Student: The target is a globin domain-containing protein: MNDYTIQLVKESFDLVEPMAPQAAALFHEHLSQMHPTLQSLLEGHADVQGEKLLQAVGETIRQLWEPGTLEPVVHGLGQRHAGLFGLRDEDYDAVGGALLKTLEQGLGPAFDDETRAAWVDVYAAMTGALKQVAADHAAR

The starting nanobody, numbered sequentially, is: QVQLVESGGGLVQAGGSLRLSCAASGSTISDHSVGWYRQAPGKQRELVAAIMRNGKIVYADSVKGRFTLSRDNAKNTVYLQMNSLKPEDTAVYYCNVRGGGTYWGQGTQVTVSS

Tutor: Every structure and binding effect here is computed, not measured.

Student: The first variant changes the nanobody's methionine 52 to serine, glycine 99 to asparagine, glycine 101 to arginine and threonine 102 to serine. Only Met52, in CDR2, has steady contacts, against the target's Glu11 and Leu15.

Tutor: This is predicted to weaken binding, and the model cannot place the variant reliably. Serine may be too short to cover that patch, though any of the replacements could contribute.

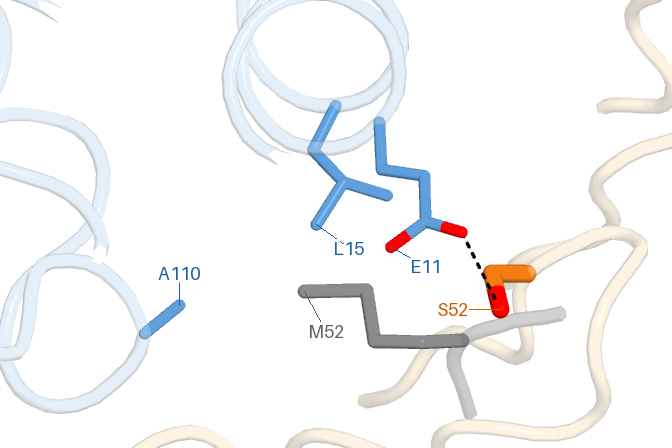
Methionine 52 to serine, with the old side chain gray, the new one orange and the target's Glu11, Leu15 and Ala110 blue. Dashes in these pictures mark polar contacts in a single prediction; the text counts only contacts that most of the models share.

Student: What about alanine 50 to arginine, lysine 56 to alanine, asparagine 96 to tyrosine and arginine 98 to asparagine? Ala50 touches the target's Leu15, and Asn96 its Pro18. Lys56 forms a salt bridge with its Asp112, and Arg98 with its Asp14 and Glu17.

Tutor: That is a large predicted loss, with no dependable pose. Removing the salt bridges while adding bulk at close contacts could explain it.

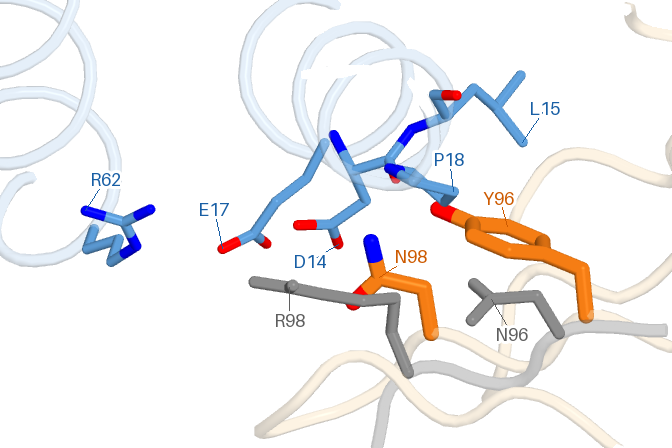
Arginine 98 to asparagine and asparagine 96 to tyrosine, overlaid on the earlier pose near the target's Asp14, Glu17 and Pro18.

Student: Next come asparagine 54 to leucine and arginine 98 to histidine. Asn54 grazes the target's Tyr4 and Glu11, while Arg98, in CDR3, bridges its acids but lies near its positive Arg62.

Tutor: The pair is predicted to strengthen binding and becomes the incumbent. Leu54 lies against the target's Tyr4, Gln7, Leu8 and Glu11. His98 hydrogen-bonds to Asp14 and Glu17, and being mostly neutral, it may avoid repelling Arg62. Either replacement could be responsible.

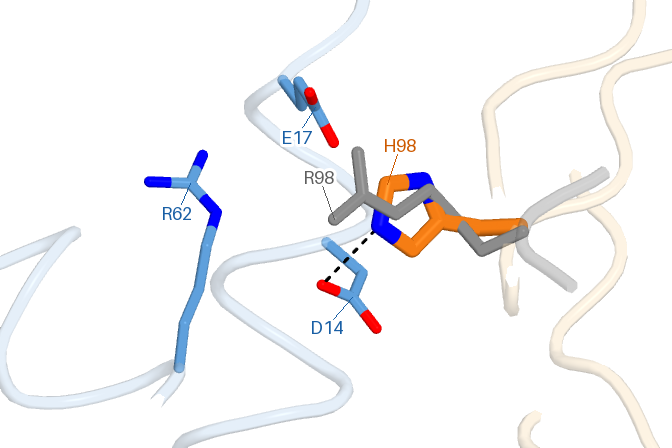
Arginine 98 to histidine, near the target's Asp14, Glu17 and Arg62.

Student: And lysine 56 to glutamine with valine 58 to isoleucine? Lys56 now pairs with the target's Asp112 and Glu114, and Val58 rests on its Ala110.

Tutor: The variant is much less likely to bind, by the model, and its placement is uncertain. Glutamine gives up the charge attraction, and isoleucine may crowd the neighboring loop.

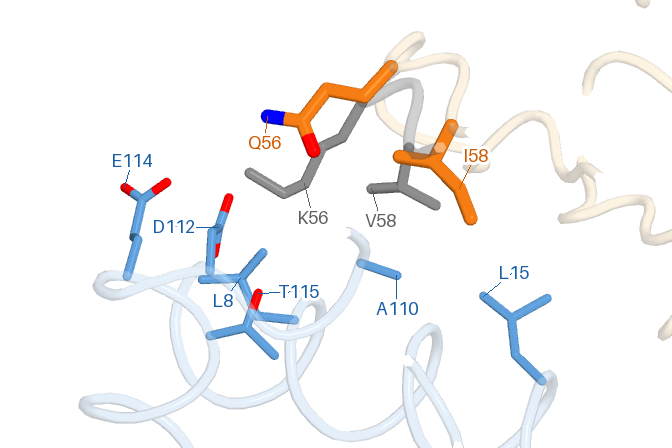
Lysine 56 to glutamine and valine 58 to isoleucine, near the target's Ala110, Asp112 and Glu114.

Student: Take serine 33 to tyrosine and leucine 54 to tyrosine. Ser33, in CDR1, hydrogen-bonds to the target's Glu11, and Leu54 covers the helix around its Leu8.

Tutor: This is expected to be a far weaker binder, with no trustworthy pose. One or both rings may simply not fit.

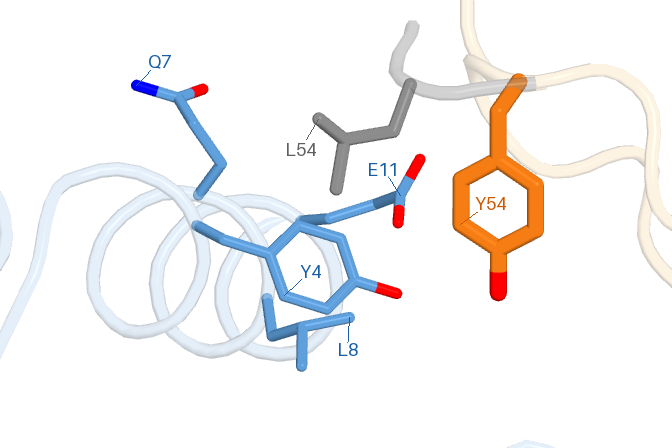
Leucine 54 to tyrosine, near the target's Tyr4, Gln7, Leu8 and Glu11.

Student: At those same contacts, what about serine 33 to threonine and leucine 54 to asparagine?

Tutor: That makes a better predicted binder and a new incumbent. Thr33 keeps the hydrogen bond to the target's Glu11 and also reaches its Leu15, plausibly through the added methyl group. Asn54 only brushes Gln7, so leucine's packing seems dispensable.

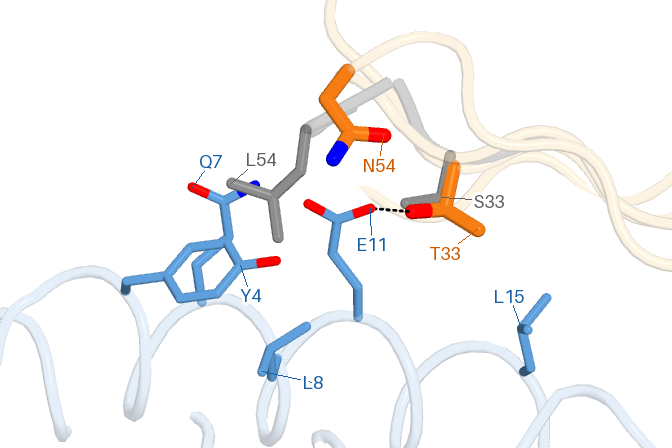
Leucine 54 to asparagine and serine 33 to threonine, near the target's Gln7, Glu11 and Leu15.

Student: Consider histidine 32 to tyrosine, methionine 52 to serine, histidine 98 to arginine and threonine 102 to serine. Met52 contacts the target's Glu11 and Leu15, and His98 its Asp14 and Glu17. The other two contribute little contact.

Tutor: Predicted binding weakens sharply, and no reliable pose emerges. Serine at 52 again accompanies a loss, but again amid other changes.

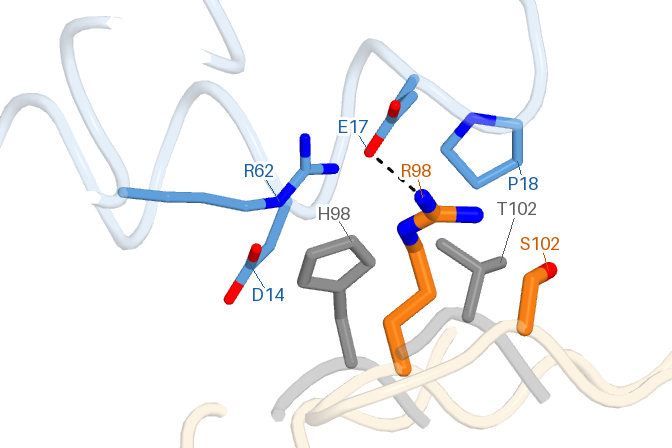
Histidine 98 to arginine and threonine 102 to serine, near the target's Asp14, Glu17 and Arg62.

Student: How about threonine 33 to isoleucine, asparagine 54 to serine, histidine 98 to arginine and threonine 102 to aspartate? Thr33 and His98 hydrogen-bond to the target's acids, Asn54 skims its Gln7, and Thr102 its Glu17 and Arg62.

Tutor: The predicted loss is large. Arg98 regains its salt bridges, but Ile33 cannot hydrogen-bond to the target's Glu11, and the backbone bond from the nanobody's Arg53 to that residue also disappears. Ser54 and Asp102 make no steady contact.

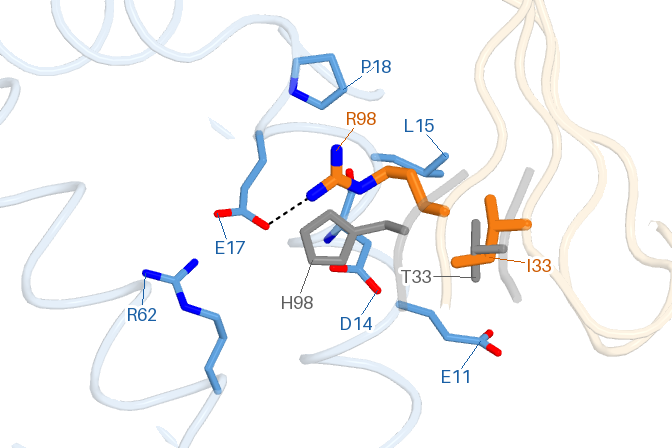
Histidine 98 to arginine and threonine 33 to isoleucine, near the target's Glu11, Asp14 and Glu17.

Student: What if only threonine 33 to isoleucine and histidine 98 to arginine replace those hydrogen-bonding residues?

Tutor: The result is still a poorer predicted binder, though less drastically so. The same bonds to the target's Glu11 vanish, suggesting that the hydroxyl matters. Ser54 or Asp102 presumably deepens the previous loss, but the contacts don't show how.

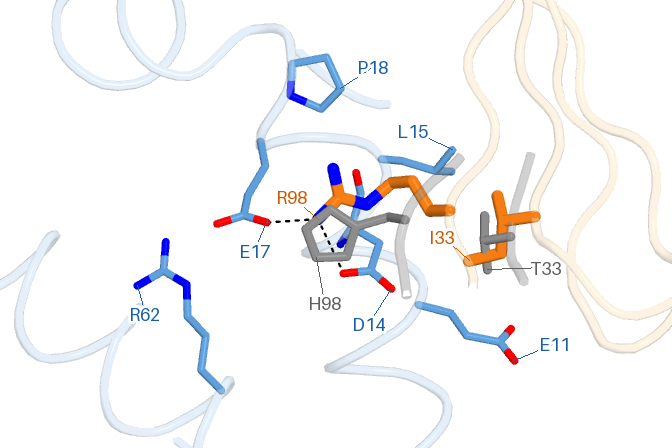
Threonine 33 to isoleucine and histidine 98 to arginine, beside the target's Glu11, Asp14 and Leu15.

Student: Now threonine 33 to histidine and glycine 35 to arginine. Thr33 meets the target's Glu11 and Leu15, and Gly35 just reaches that leucine.

Tutor: By the model, binding becomes far less likely, and the pose is unresolved. Both side chains grow where space is probably tight.

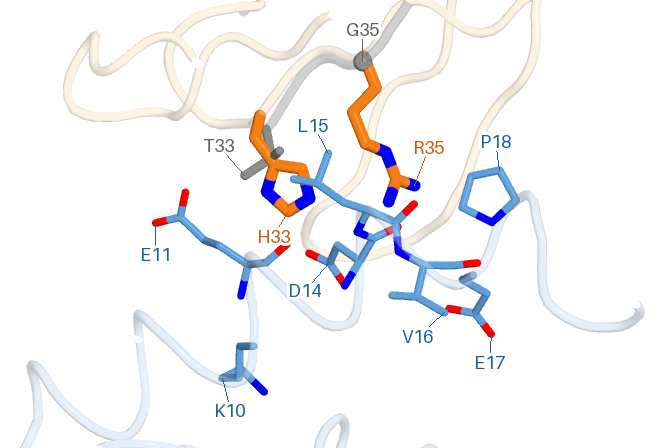
Threonine 33 to histidine and glycine 35 to arginine, overlaid on the earlier pose near the target's Glu11, Asp14 and Leu15.

Student: Another variant has threonine 33 to isoleucine, asparagine 54 to serine, histidine 98 to tyrosine and threonine 102 to serine. Again, Thr33 and His98 bond to the target's acids while the others sit at the fringe.

Tutor: It is expected to be a weaker binder. Tyr98 still touches the target's Asp14 and hydrogen-bonds to Glu17. Ile33 contacts Glu11 and Leu15, but the bonds to Glu11 from positions 33 and 53 are missing, so packing seems an inadequate substitute.

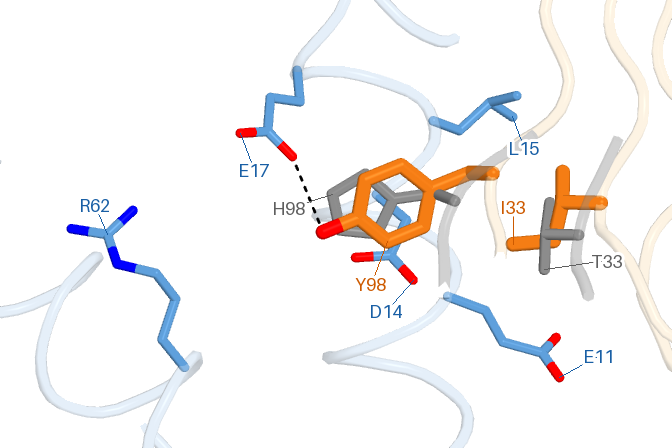
Histidine 98 to tyrosine and threonine 33 to isoleucine, near the target's Glu11, Asp14 and Glu17.

Student: What of glycine 35 to proline and tyrosine 59 to histidine? They lightly touch the target's Leu15 and Pro109, respectively.

Tutor: Predicted binding is essentially unchanged, so the incumbent stays. Pro35 presses on Leu15, but Thr33 and Ala50 lose that contact, and Thr33 loses its hydrogen bond. These effects may cancel, while His59 remains marginal.

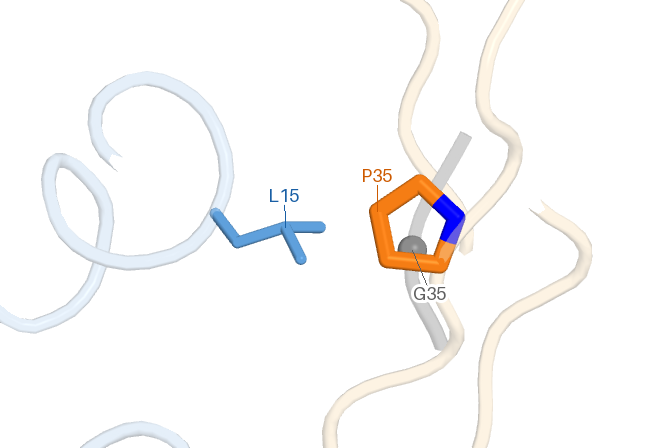
Glycine 35 to proline, beside the target's Leu15.

Student: Suppose we take histidine 98 to arginine and threonine 102 to serine alone. His98 bonds to the target's Asp14 and Glu17, and Thr102 grazes its Glu17 and Arg62.

Tutor: That is a predicted loss. Arg98 bridges both acids but sits near the target's Arg62, and Ser102 has no steady contact. Repulsion may offset the salt bridges, although serine's share is unknown.

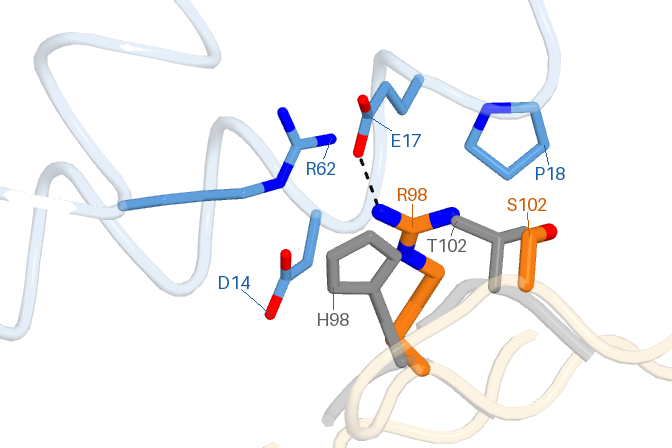
Histidine 98 to arginine and threonine 102 to serine, beside the target's Asp14, Glu17 and Arg62.

Student: Then aspartate 31 to isoleucine, isoleucine 51 to glycine, methionine 52 to arginine and lysine 56 to arginine? Asp31 and Ile51 lack steady contacts. Met52 lies on the target's Glu11 and Leu15, and Lys56 pairs with its Asp112.

Tutor: This variant is more likely to bind, by the model, and becomes the incumbent. Arg52 forms salt bridges with the target's Glu11 and Asp112 and hydrogen-bonds to Thr115. Arg56 scarcely reaches Asp112, and positions 31 and 51 still lack steady contacts. A long, positive side chain between two acids is the likeliest explanation, though it is not isolated.

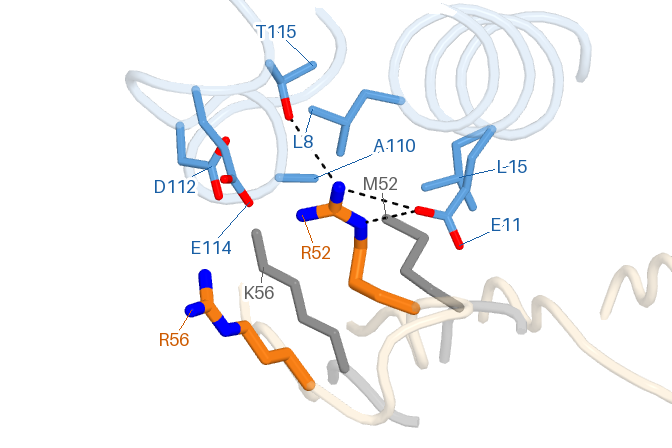
Methionine 52 to arginine and lysine 56 to arginine, near the target's Glu11, Asp112 and Thr115.

Student: How do histidine 32 to glycine, alanine 50 to glycine, arginine 52 to tyrosine and histidine 98 to tyrosine fare? His32 brushes the target's Glu11, Ala50 touches its Leu15, Arg52 links its Glu11 and Asp112, and His98 rests on its Asp14.

Tutor: Together they are predicted to weaken binding. Tyr52 spreads over the target's Leu8, Glu11, Ser12 and Leu15, which probably cannot make up for the salt bridges. Both glycines lose contact, while Tyr98 stays on Asp14.

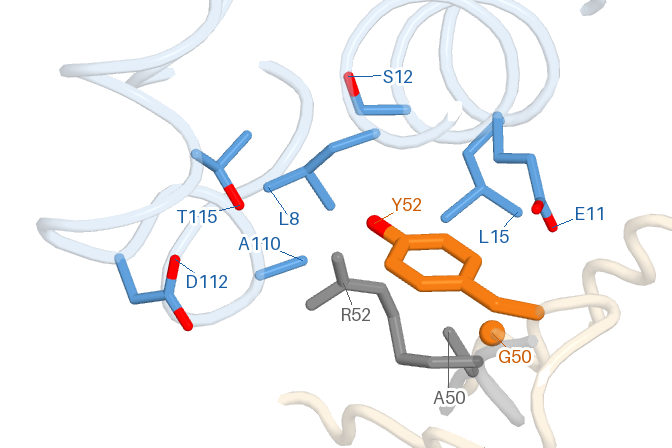
Arginine 52 to tyrosine and alanine 50 to glycine, near the target's Glu11, Leu15 and Asp112.

Student: And arginine 53 to glutamate with tyrosine 59 to arginine? Arg53 touches the target's Gln7 and bonds through its backbone to Glu11, while Tyr59 skims the target's Pro109.

Tutor: This is a poorer predicted binder. Glu53 puts a negative charge beside Glu11, and both its backbone bond and Thr33's hydrogen bond are lost. Arg59 stays peripheral, so repulsion is the likelier cause.

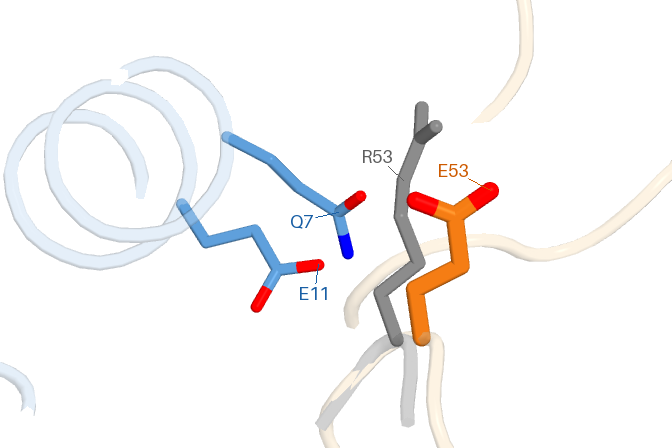
Arginine 53 to glutamate, near the target's Gln7 and Glu11.

Student: Which design is best overall?

Tutor: The incumbent, carrying Ile31, Thr33, Gly51, Arg52, Arg56 and His98. It has a confidently modelled interface and is expected to be a much stronger binder than the start: QVQLVESGGGLVQAGGSLRLSCAASGSTISIHTVGWYRQAPGKQRELVAAGRRNGRIVYADSVKGRFTLSRDNAKNTVYLQMNSLKPEDTAVYYCNVHGGGTYWGQGTQVTVSS

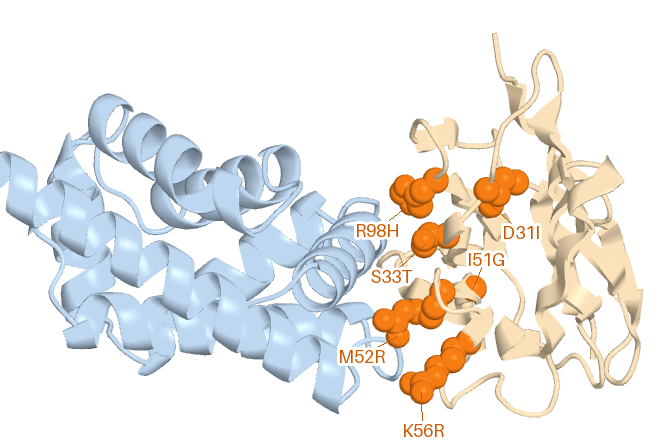
The final complex, with the target pale blue, the nanobody pale orange and side chains that differ from the start as orange spheres.

Student: So what does this target want from a binder?

Tutor: The predictions favor complementing its acids, with a long, positive arginine at the nanobody's position 52 between the target's Glu11 and Asp112, and a small threonine at 33 bonding to Glu11 and touching Leu15. Arg53 supports that patch. At 98, near the target's Asp14 and Arg62, they lean toward histidine over arginine.

The nanobody's Tyr37, Arg45, Leu47 and Trp104, never varied, cover the target's Pro18 and Met19, while compact Ala50 and Val58 meet its Leu15 and Ala110. The predictions disfavor bulk at 33, serine at 52, negative charge at 53 and removing the positive charge at 56, though each lesson rests on replacements made in combination.